Side-chain substitutions in a minibinder against a SocA-like Panacea domain protein

The target is an antitoxin SocA-like Panacea domain-containing protein from Bacteroidota.

Target sequence: MPYSAITIAAAFVQKGIDEGNPMTQMKLQKLVYFAHGYNLAKRNEPLINEEVQAWKFGPVIPAIYNDYKRYGREPISSFDQVESVYCFGFNDSVLDKDAIEALDYTWKATAHLSASDLSAWTHKHGSPWAEVYNPKDMSIPIKKESIRQYFRNFLFPNE

Starting binder sequence: SDPAFEEFIDYVQNGREEEQAEWIRAMIKEEAEEEGLDVSDDRILNALRNNPRLKAIKARIVAAADAGDEEELDRLFKEAVKVFQ

Backbone model:
Amino acid sequence: MPYSAITIAAAFVQKGIDEGNPMTQMKLQKLVYFAHGYNLAKRNEPLINEEVQAWKFGPVIPAIYNDYKRYGREPISSFDQVESVYCFGFNDSVLDKDAIEALDYTWKATAHLSASDLSAWTHKHGSPWAEVYNPKDMSIPIKKESIRQYFRNFLFPNE
Amino acid sequence: SDPAFEEFIDYVQNGREEEQAEWIRAMIKEEAEEEGLDVSDDRILNALRNNPRLKAIKARIVAAADAGDEEELDRLFKEAVKVFQ
Repeated sequence: MPYSAITIAAAFVQKGIDEGNPMTQMKLQKLVYFAHGYNLAKRNEPLINEEVQAWKFGPVIPAIYNDYKRYGREPISSFDQVESVYCFGFNDSVLDKDAIEALDYTWKATAHLSASDLSAWTHKHGSPWAEVYNPKDMSIPIKKESIRQYFRNFLFPNE
Repeated sequence: SDPAFEEFIDYVQNGREEEQAEWIRAMIKEEAEEEGLDVSDDRILNALRNNPRLKAIKARIVAAADAGDEEELDRLFKEAVKVFQ
């Protein structure tokens, strides 16, 4: 069942705080993108409600950008009190078990990678971002089917 | 662990340097084109390997990306293009 991108982002931010590995917005965008792609590939179901867009430095979910730009470029080491009410981490009282599995998989796969490693990965030739990115026509949506097929190639190579 | 999961991790971890270099080459190419400069991919790749100024700029690009500093990234790619001017 799709969630707001803000809910998924808050789960990753809280996980980073809990582990002493706080997220920047740039890295957060890549993790939410990866989890969404994982769920599309594994379950043929979007994890987030929002579209992913091709921005200059990679896939971006604008709702996350707009909500988190108040932190600037700083790692997110705490929430405002209002947002802490909605931040449950990887908790089954808010997220179903399939969403938690997607987030856990994503965290294990990507949390140790740098934002530059993730940016390079999202820009690869043939990637969903590369298919639509145009410097003269910014904010083009990346199709869910393109994301799904790309992630299936990495996650289920024998299919 | 799922074998597909381990293979993905290995791919990302072991291919990272080559992919990073290609990402930086492609972004330099895009910035050069936006500025009206025609620089071949081979010139960019050679300079990334052998030109001390561009190697220093590359190191700063990596640091800016890791810091999530998009304004600095834009500035550094413009600086990188100046190496070819």

All structures and binding outcomes described here are computed predictions, and none comes from a measurement.

The starting binder is the initial template, the design on which each variant is built and against which it is judged. With Asp66→Thr, in its third helix, predicted affinity decreases sharply. The aspartate hydrogen-bonds to target Ser114 and Ser116, including the backbone of Ser116, whereas the variant cannot be placed reliably on the target. A carboxylate is a good acceptor for clustered hydroxyl and backbone NH groups, and the neutral, branched threonine probably cannot fill that role. Asp66 stays.

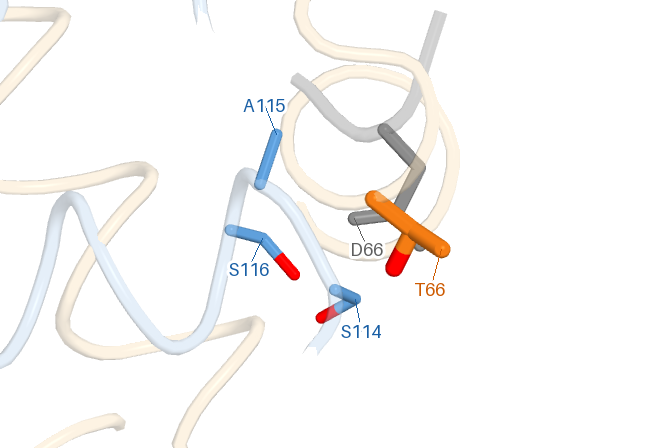
Asp66→Thr, laid onto the template's pose, with the old side chain in gray, the new one in orange and target Ser114, Ala115 and Ser116 in blue. These views use one predicted model apiece and draw its polar contacts as dashes; only those that persist from model to model count as bonds in the text.

Met27→Gly, in the first helix, leaves computed binding about the same. The methionine lies against target Lys56 and Phe57, while glycine, having no side chain, makes no lasting contact. That packing appears dispensable in this template, but the substitution offers no advantage and is not adopted.

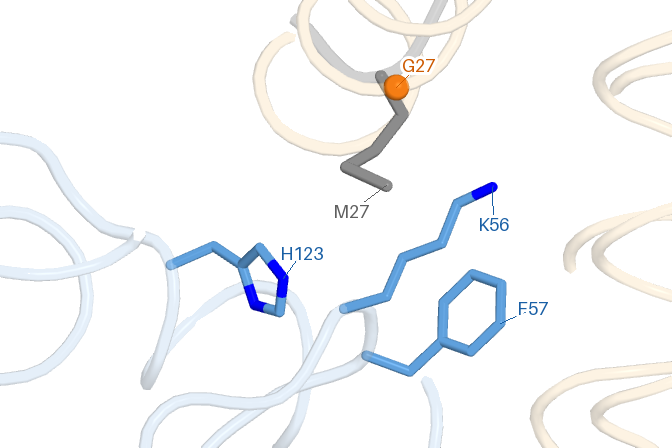
Met27→Gly beside target Lys56, Phe57 and His123.

With Leu73→Gln, in the fourth helix, predicted affinity is essentially unchanged. Both side chains rest on target Phe57. The methylene groups of glutamine may cover enough of the ring to stand in for leucine, despite the polar tip. The template keeps Leu73.

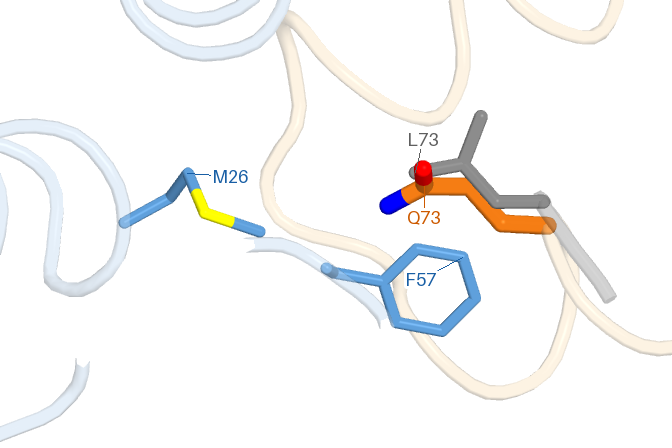
Leu73→Gln with target Met26 and Phe57.

Gln20→Ile, in the first helix, makes predicted binding far weaker. The glutamine only grazes target Ser116, Asp117 and Ala120, and the variant has no dependable bound arrangement. Such light contacts do not explain so large a loss, although a branched, nonpolar side chain may be poorly suited to the space beside a serine and an aspartate. Gln20 is retained.

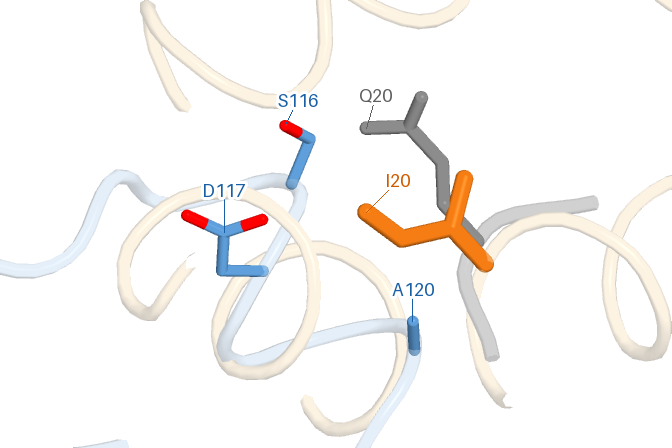
Gln20→Ile, superimposed on the template's pose, near target Ser116, Asp117 and Ala120.

For Gly68→Leu, in the loop between the third and fourth helices, computed binding goes down steeply. The glycine just brushes target Met26, and with leucine the binder's position becomes uncertain. Glycine permits backbone angles that other residues resist and takes up very little room, so leucine may distort the turn or crowd the target. The glycine remains.

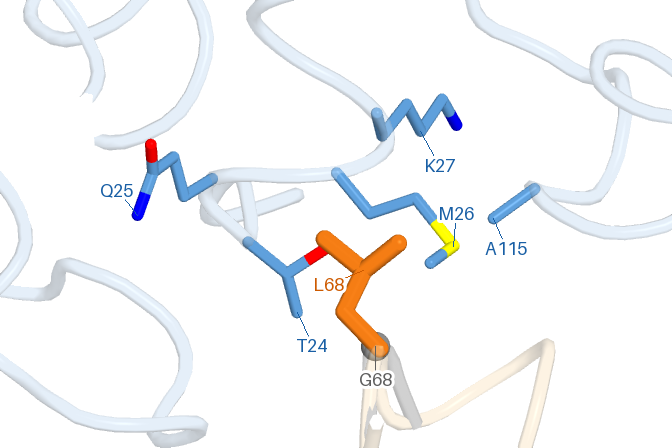
Gly68→Leu, laid onto the template's pose, with target Thr24, Gln25, Met26, Lys27 and Ala115.

The variant Glu31→Gln/Val62→Thr alters the first and third helices, and predicted affinity holds steady. Binder position 31 gives up a salt bridge to target Lys56 for a glancing contact, while position 62 skims target Ser116 as either residue. Binder Gln20 gains a hydrogen bond to target Asp117. Either the salt bridge contributes little or the other changes offset its loss. Neither substitution is carried forward.

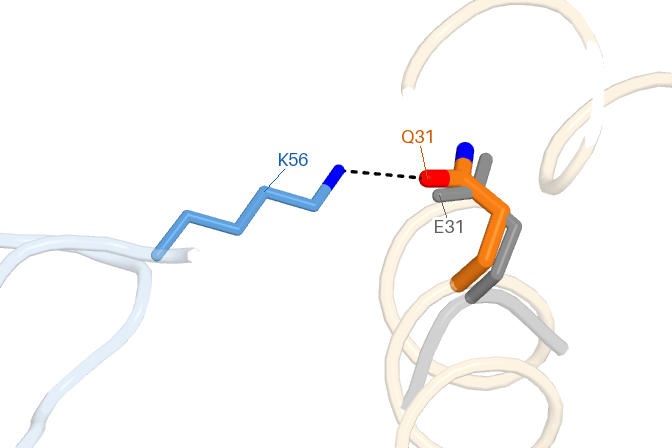
Glu31→Gln next to target Lys56.

Glu19→Val, in the first helix, has no clear effect on predicted binding. The glutamate lies along target Lys124 and forms a salt bridge with it, whereas valine meets target Ala120 instead. An ion pair competing with water often yields little net energy, which may be why a small nonpolar contact can replace it. The template is unchanged.

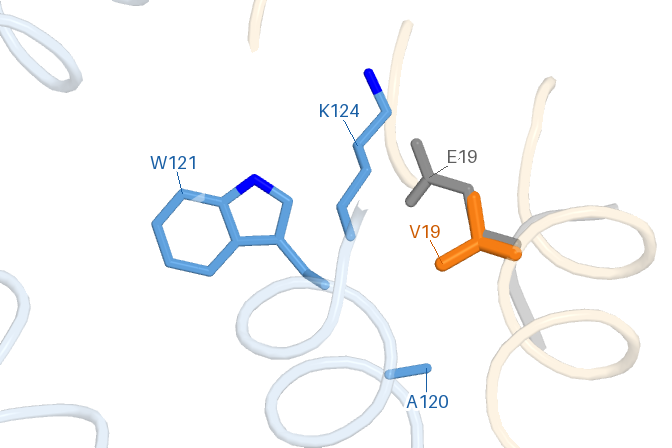
Glu19→Val with target Ala120, Trp121 and Lys124.

With Phe5→Ile, near the start of the first helix, predicted affinity increases greatly. Both residues sit against target Tyr105, Lys108 and Ala109, so the differences in contact lie farther along the helix. Binder Val12 now reaches target Asp117 and Trp121, and binder Gln13 reaches target Leu113, while binder Met27 leaves target Phe57. The more compact isoleucine plausibly preserves the nonpolar contact while letting the helix settle closer. This variant becomes the template.

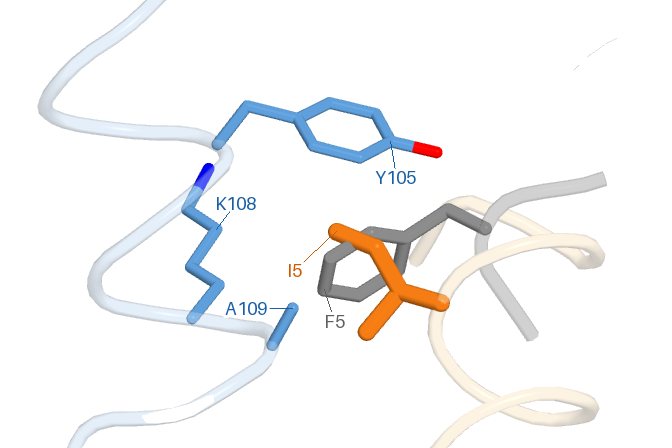
Phe5→Ile against target Tyr105, Lys108 and Ala109.

At the neighboring position, Ala4→Leu gives weaker predicted binding. The alanine fits against target Leu155, but the larger leucine makes only marginal contact with that residue and Tyr105. Binder Ile9 also loses its contact with target Ala109, and binder Gln20 its hydrogen bond to target Asp117. The added bulk may shift the helix on the target's surface. Ala4 is kept.

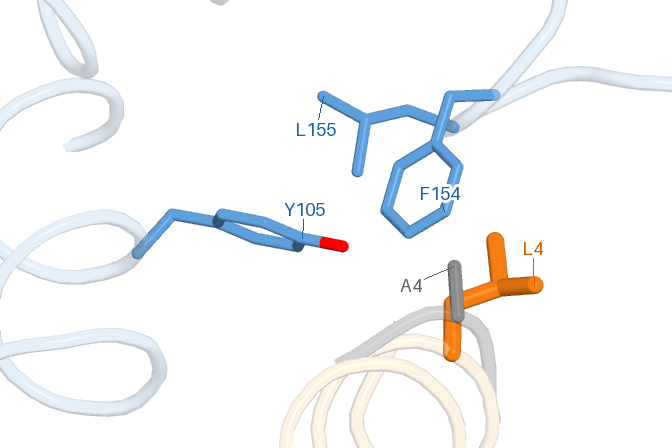
Ala4→Leu near target Tyr105, Phe154 and Leu155.

When Ala65→Leu is made in the third helix, computed binding goes up. Both residues contact target Ser116, and leucine probably buries more surface there. Binder Tyr11 gains contact with target Trp121, and binder Trp23 leaves target Ser119 to touch Phe57 and hydrogen-bond to His123. The binder's Ile9 and Gln20 interactions that vanish with Ala4→Leu vanish here too, so their loss alone does not decide an outcome. Leu65 joins Ile5 in the template.

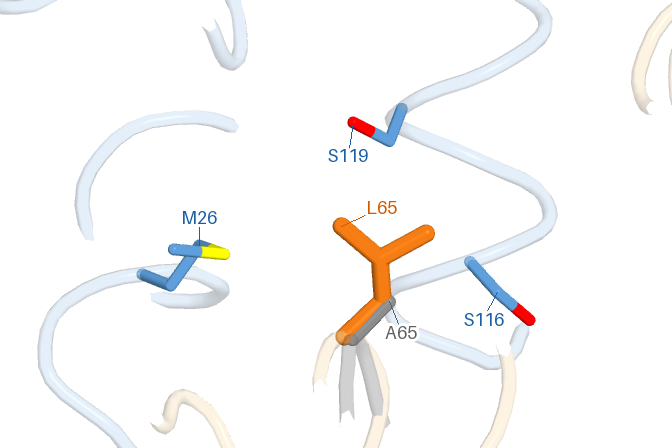
Ala65→Leu with target Met26, Ser116 and Ser119.

Phe8→Tyr/Glu19→Asp changes two sites on the first helix, and predicted affinity decreases. The phenylalanine occupies a largely hydrophobic pocket formed by target Phe34, Ala109, Thr110, Leu113, Trp121 and Phe154. Tyrosine stays there but loses Thr110 and Leu113. The aspartate preserves the salt bridge to target Lys124 and adds contact with Ala120. Elsewhere, binder Asp2, Glu70 and Leu73 part from target Tyr105, Tyr65 and Met26, respectively. Burying a hydroxyl among nonpolar groups is a plausible cost, but the effects of the two substitutions cannot be separated. Both are set aside.

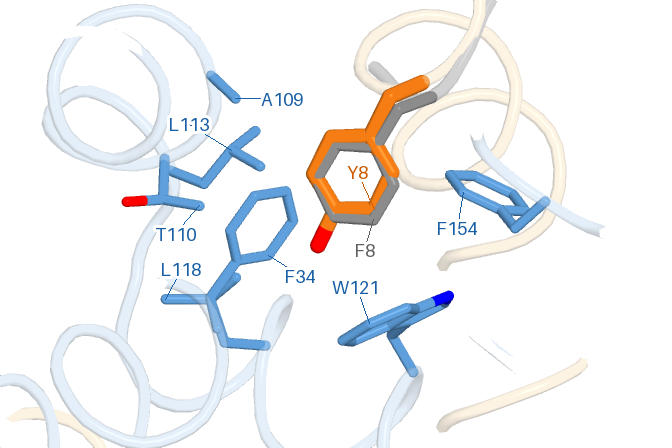
Phe8→Tyr among target Phe34, Ala109, Thr110, Leu113, Leu118, Trp121 and Phe154.

With Glu19→Leu/Trp23→Ala, also on the first helix, predicted binding is stronger. Leucine still lies against target Lys124, without the salt bridge. Alanine gives up the tryptophan's contact with target Phe57 and its hydrogen bond to His123, and sits against Ala120 and His123. Binder Ile9 regains target Ala109, binder Tyr11 reaches target Phe154, and binder Met27 moves from target Lys56 to Phe57, while binder Glu70 and Leu73 lose target Tyr65 and Met26, respectively. Removing the bulky indole may let the helix seat better, and leucine may suit the lysine's hydrocarbon stem, but neither can be credited alone. Both enter the template.

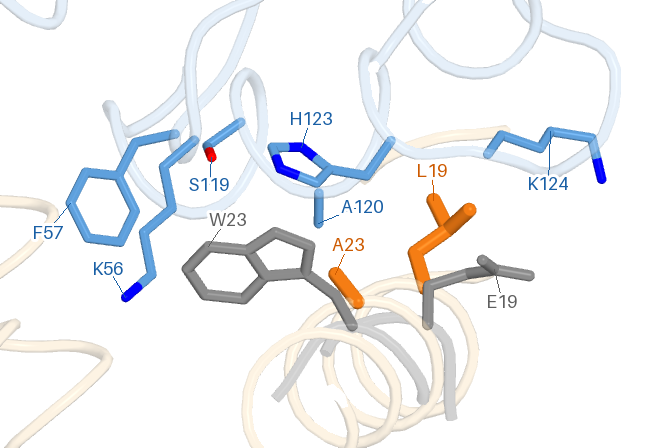
Glu19→Leu/Trp23→Ala with target Lys56, Phe57, Ser119, Ala120, His123 and Lys124.

After Leu19→Phe, computed binding stays about level. The ring maintains contact with target Lys124 and extends to Ala120, which binder Ala23 no longer touches. Binder Asp2 and Glu70 gain hydrogen bonds to target Tyr105 and Tyr65, respectively, but binder Tyr11 loses target Phe154 and binder Asp74 its salt bridge to target Lys56. The site seems to accept a larger group without net benefit, and Leu19 stays.

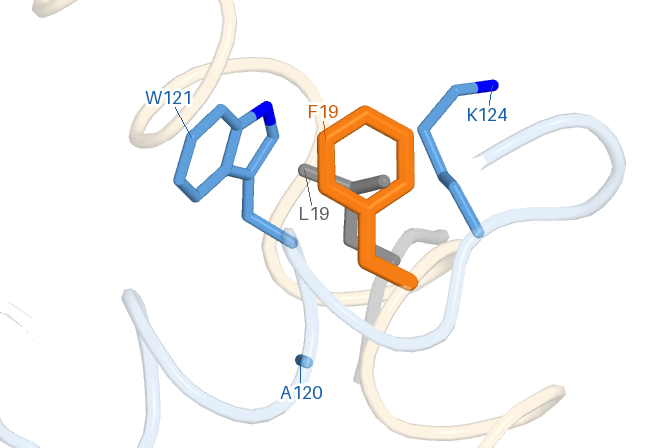
Leu19→Phe beside target Ala120, Trp121 and Lys124.

Glu30→Asp, late in the first helix, makes little difference to predicted affinity. The shorter acid preserves both the hydrogen bond to target Tyr133 and the packing against Tyr133 and Pro135, suggesting that exact reach is unimportant. Binder Glu70 gains a hydrogen bond to target Tyr65, while binder Leu65 and Asp74 disengage from target Phe57 and Lys56, respectively. The template retains Glu30.

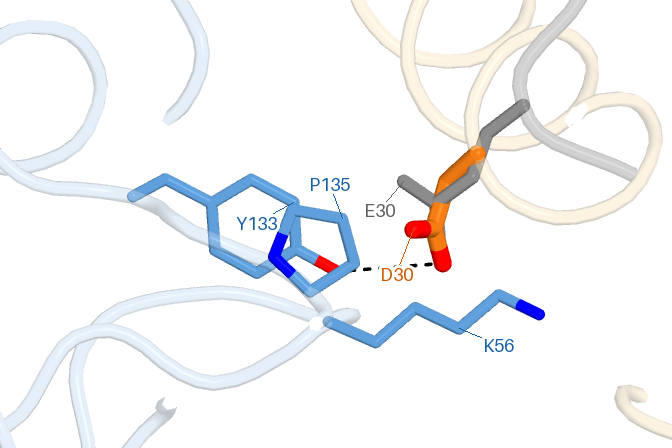
Glu30→Asp with target Lys56, Tyr133 and Pro135.

With Ile5→Asn, near the other end of that helix, computed binding goes down. Asparagine touches target Tyr105, Lys108 and Ala109, as isoleucine does, and adds hydrogen bonding with Tyr105 that involves backbone atoms. This apparently fails to repay the cost of stripping water from an amide and giving up hydrophobic surface. Together with the phenylalanine result, it suggests a site that prefers a medium-sized nonpolar group. Ile5 remains.

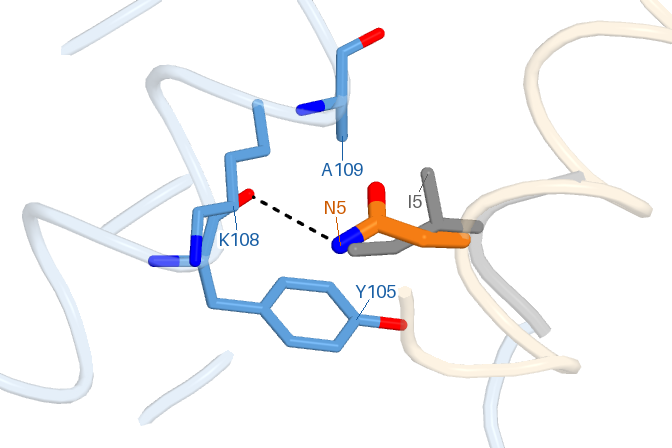
Ile5→Asn against target Tyr105, Lys108 and Ala109.

Glu71→Tyr, in the fourth helix, leaves predicted binding much as it is. The glutamate is only just within reach of target Arg73, and tyrosine finds no consistent partner, as would be expected at the rim of an interface. Binder Glu70 picks up its hydrogen bond to target Tyr65, and binder Asp74 loses its salt bridge to target Lys56. The substitution is not kept.

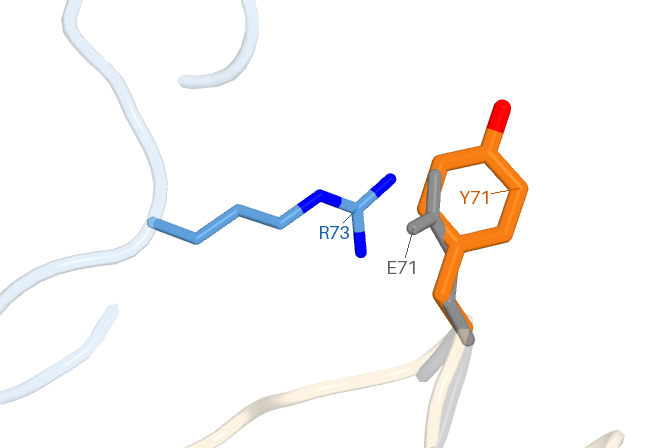
Glu71→Tyr near target Arg73.

For Glu30→Tyr, in the first helix, predicted affinity is about that of the template. Tyrosine lacks the glutamate's hydrogen bond to target Tyr133 but lies against Trp129 as well as Tyr133 and Pro135. Binder Met27 and Leu73 gain contact with target His123 and Met26, respectively, binder Leu65 trades target Phe57 for Ser119, and binder Ala4 leaves target Leu155. Broader packing may compensate for the missing hydrogen bond. Glu30 stays.

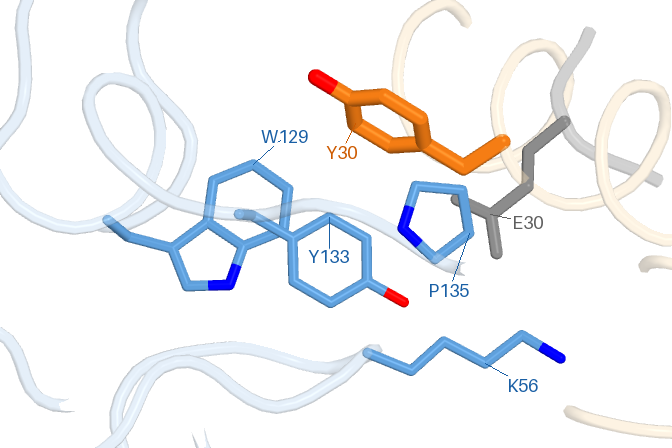
Glu30→Tyr with target Lys56, Trp129, Tyr133 and Pro135.

The highest-ranked design of the series is Phe5→Ile/Glu19→Leu/Trp23→Ala/Ala65→Leu. Its predicted binding is far stronger than that of the starting binder, and its interface is modelled with confidence.

Final binder sequence: SDPAIEEFIDYVQNGREELQAEAIRAMIKEEAEEEGLDVSDDRILNALRNNPRLKAIKARIVAALDAGDEEELDRLFKEAVKVFQ

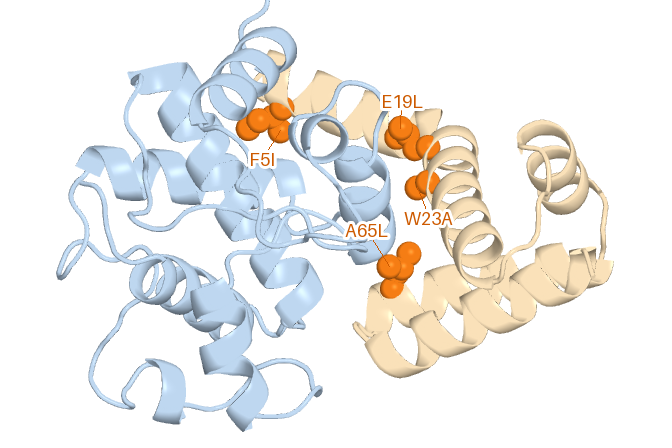
The whole final complex, with the target in pale blue, the binder in pale orange and the side chains that differ from the start as orange spheres.

Against this target, the predictions favor a first helix that presents nonpolar side chains of well-matched size. Binder Phe8 fills the pocket around target Phe34, Trp121 and Phe154, supported by binder Ile9, Tyr11 and Val12, while binder Arg16 pairs with target Asp117. The roles of those last four rest on modelled contacts alone. Among the binder residues compared, the preference is for a small alanine at position 4, an aliphatic isoleucine at 5, and leucine at 19 together with alanine at 23. On the third helix, the predictions favor leucine at 65 and a hydrogen-bond-accepting aspartate at 66, both facing target Ser116. Binder Met27, Leu65, Leu73 and Phe77 gather around target Phe57.

Binder positions 19, 27, 30, 71 and 73 tolerate the single substitutions tried, as 31 and 62 do their paired one, and the salt bridges from 19 and 31 appear dispensable. Predicted affinity suffers most from threonine in place of Asp66, isoleucine in place of the polar Gln20, or leucine in place of the loop's Gly68, although the last two sites hardly contact the target. The predictions also disfavor leucine's bulk at 4, an aromatic ring or polar amide at 5, and tyrosine at 8 combined with aspartate at 19.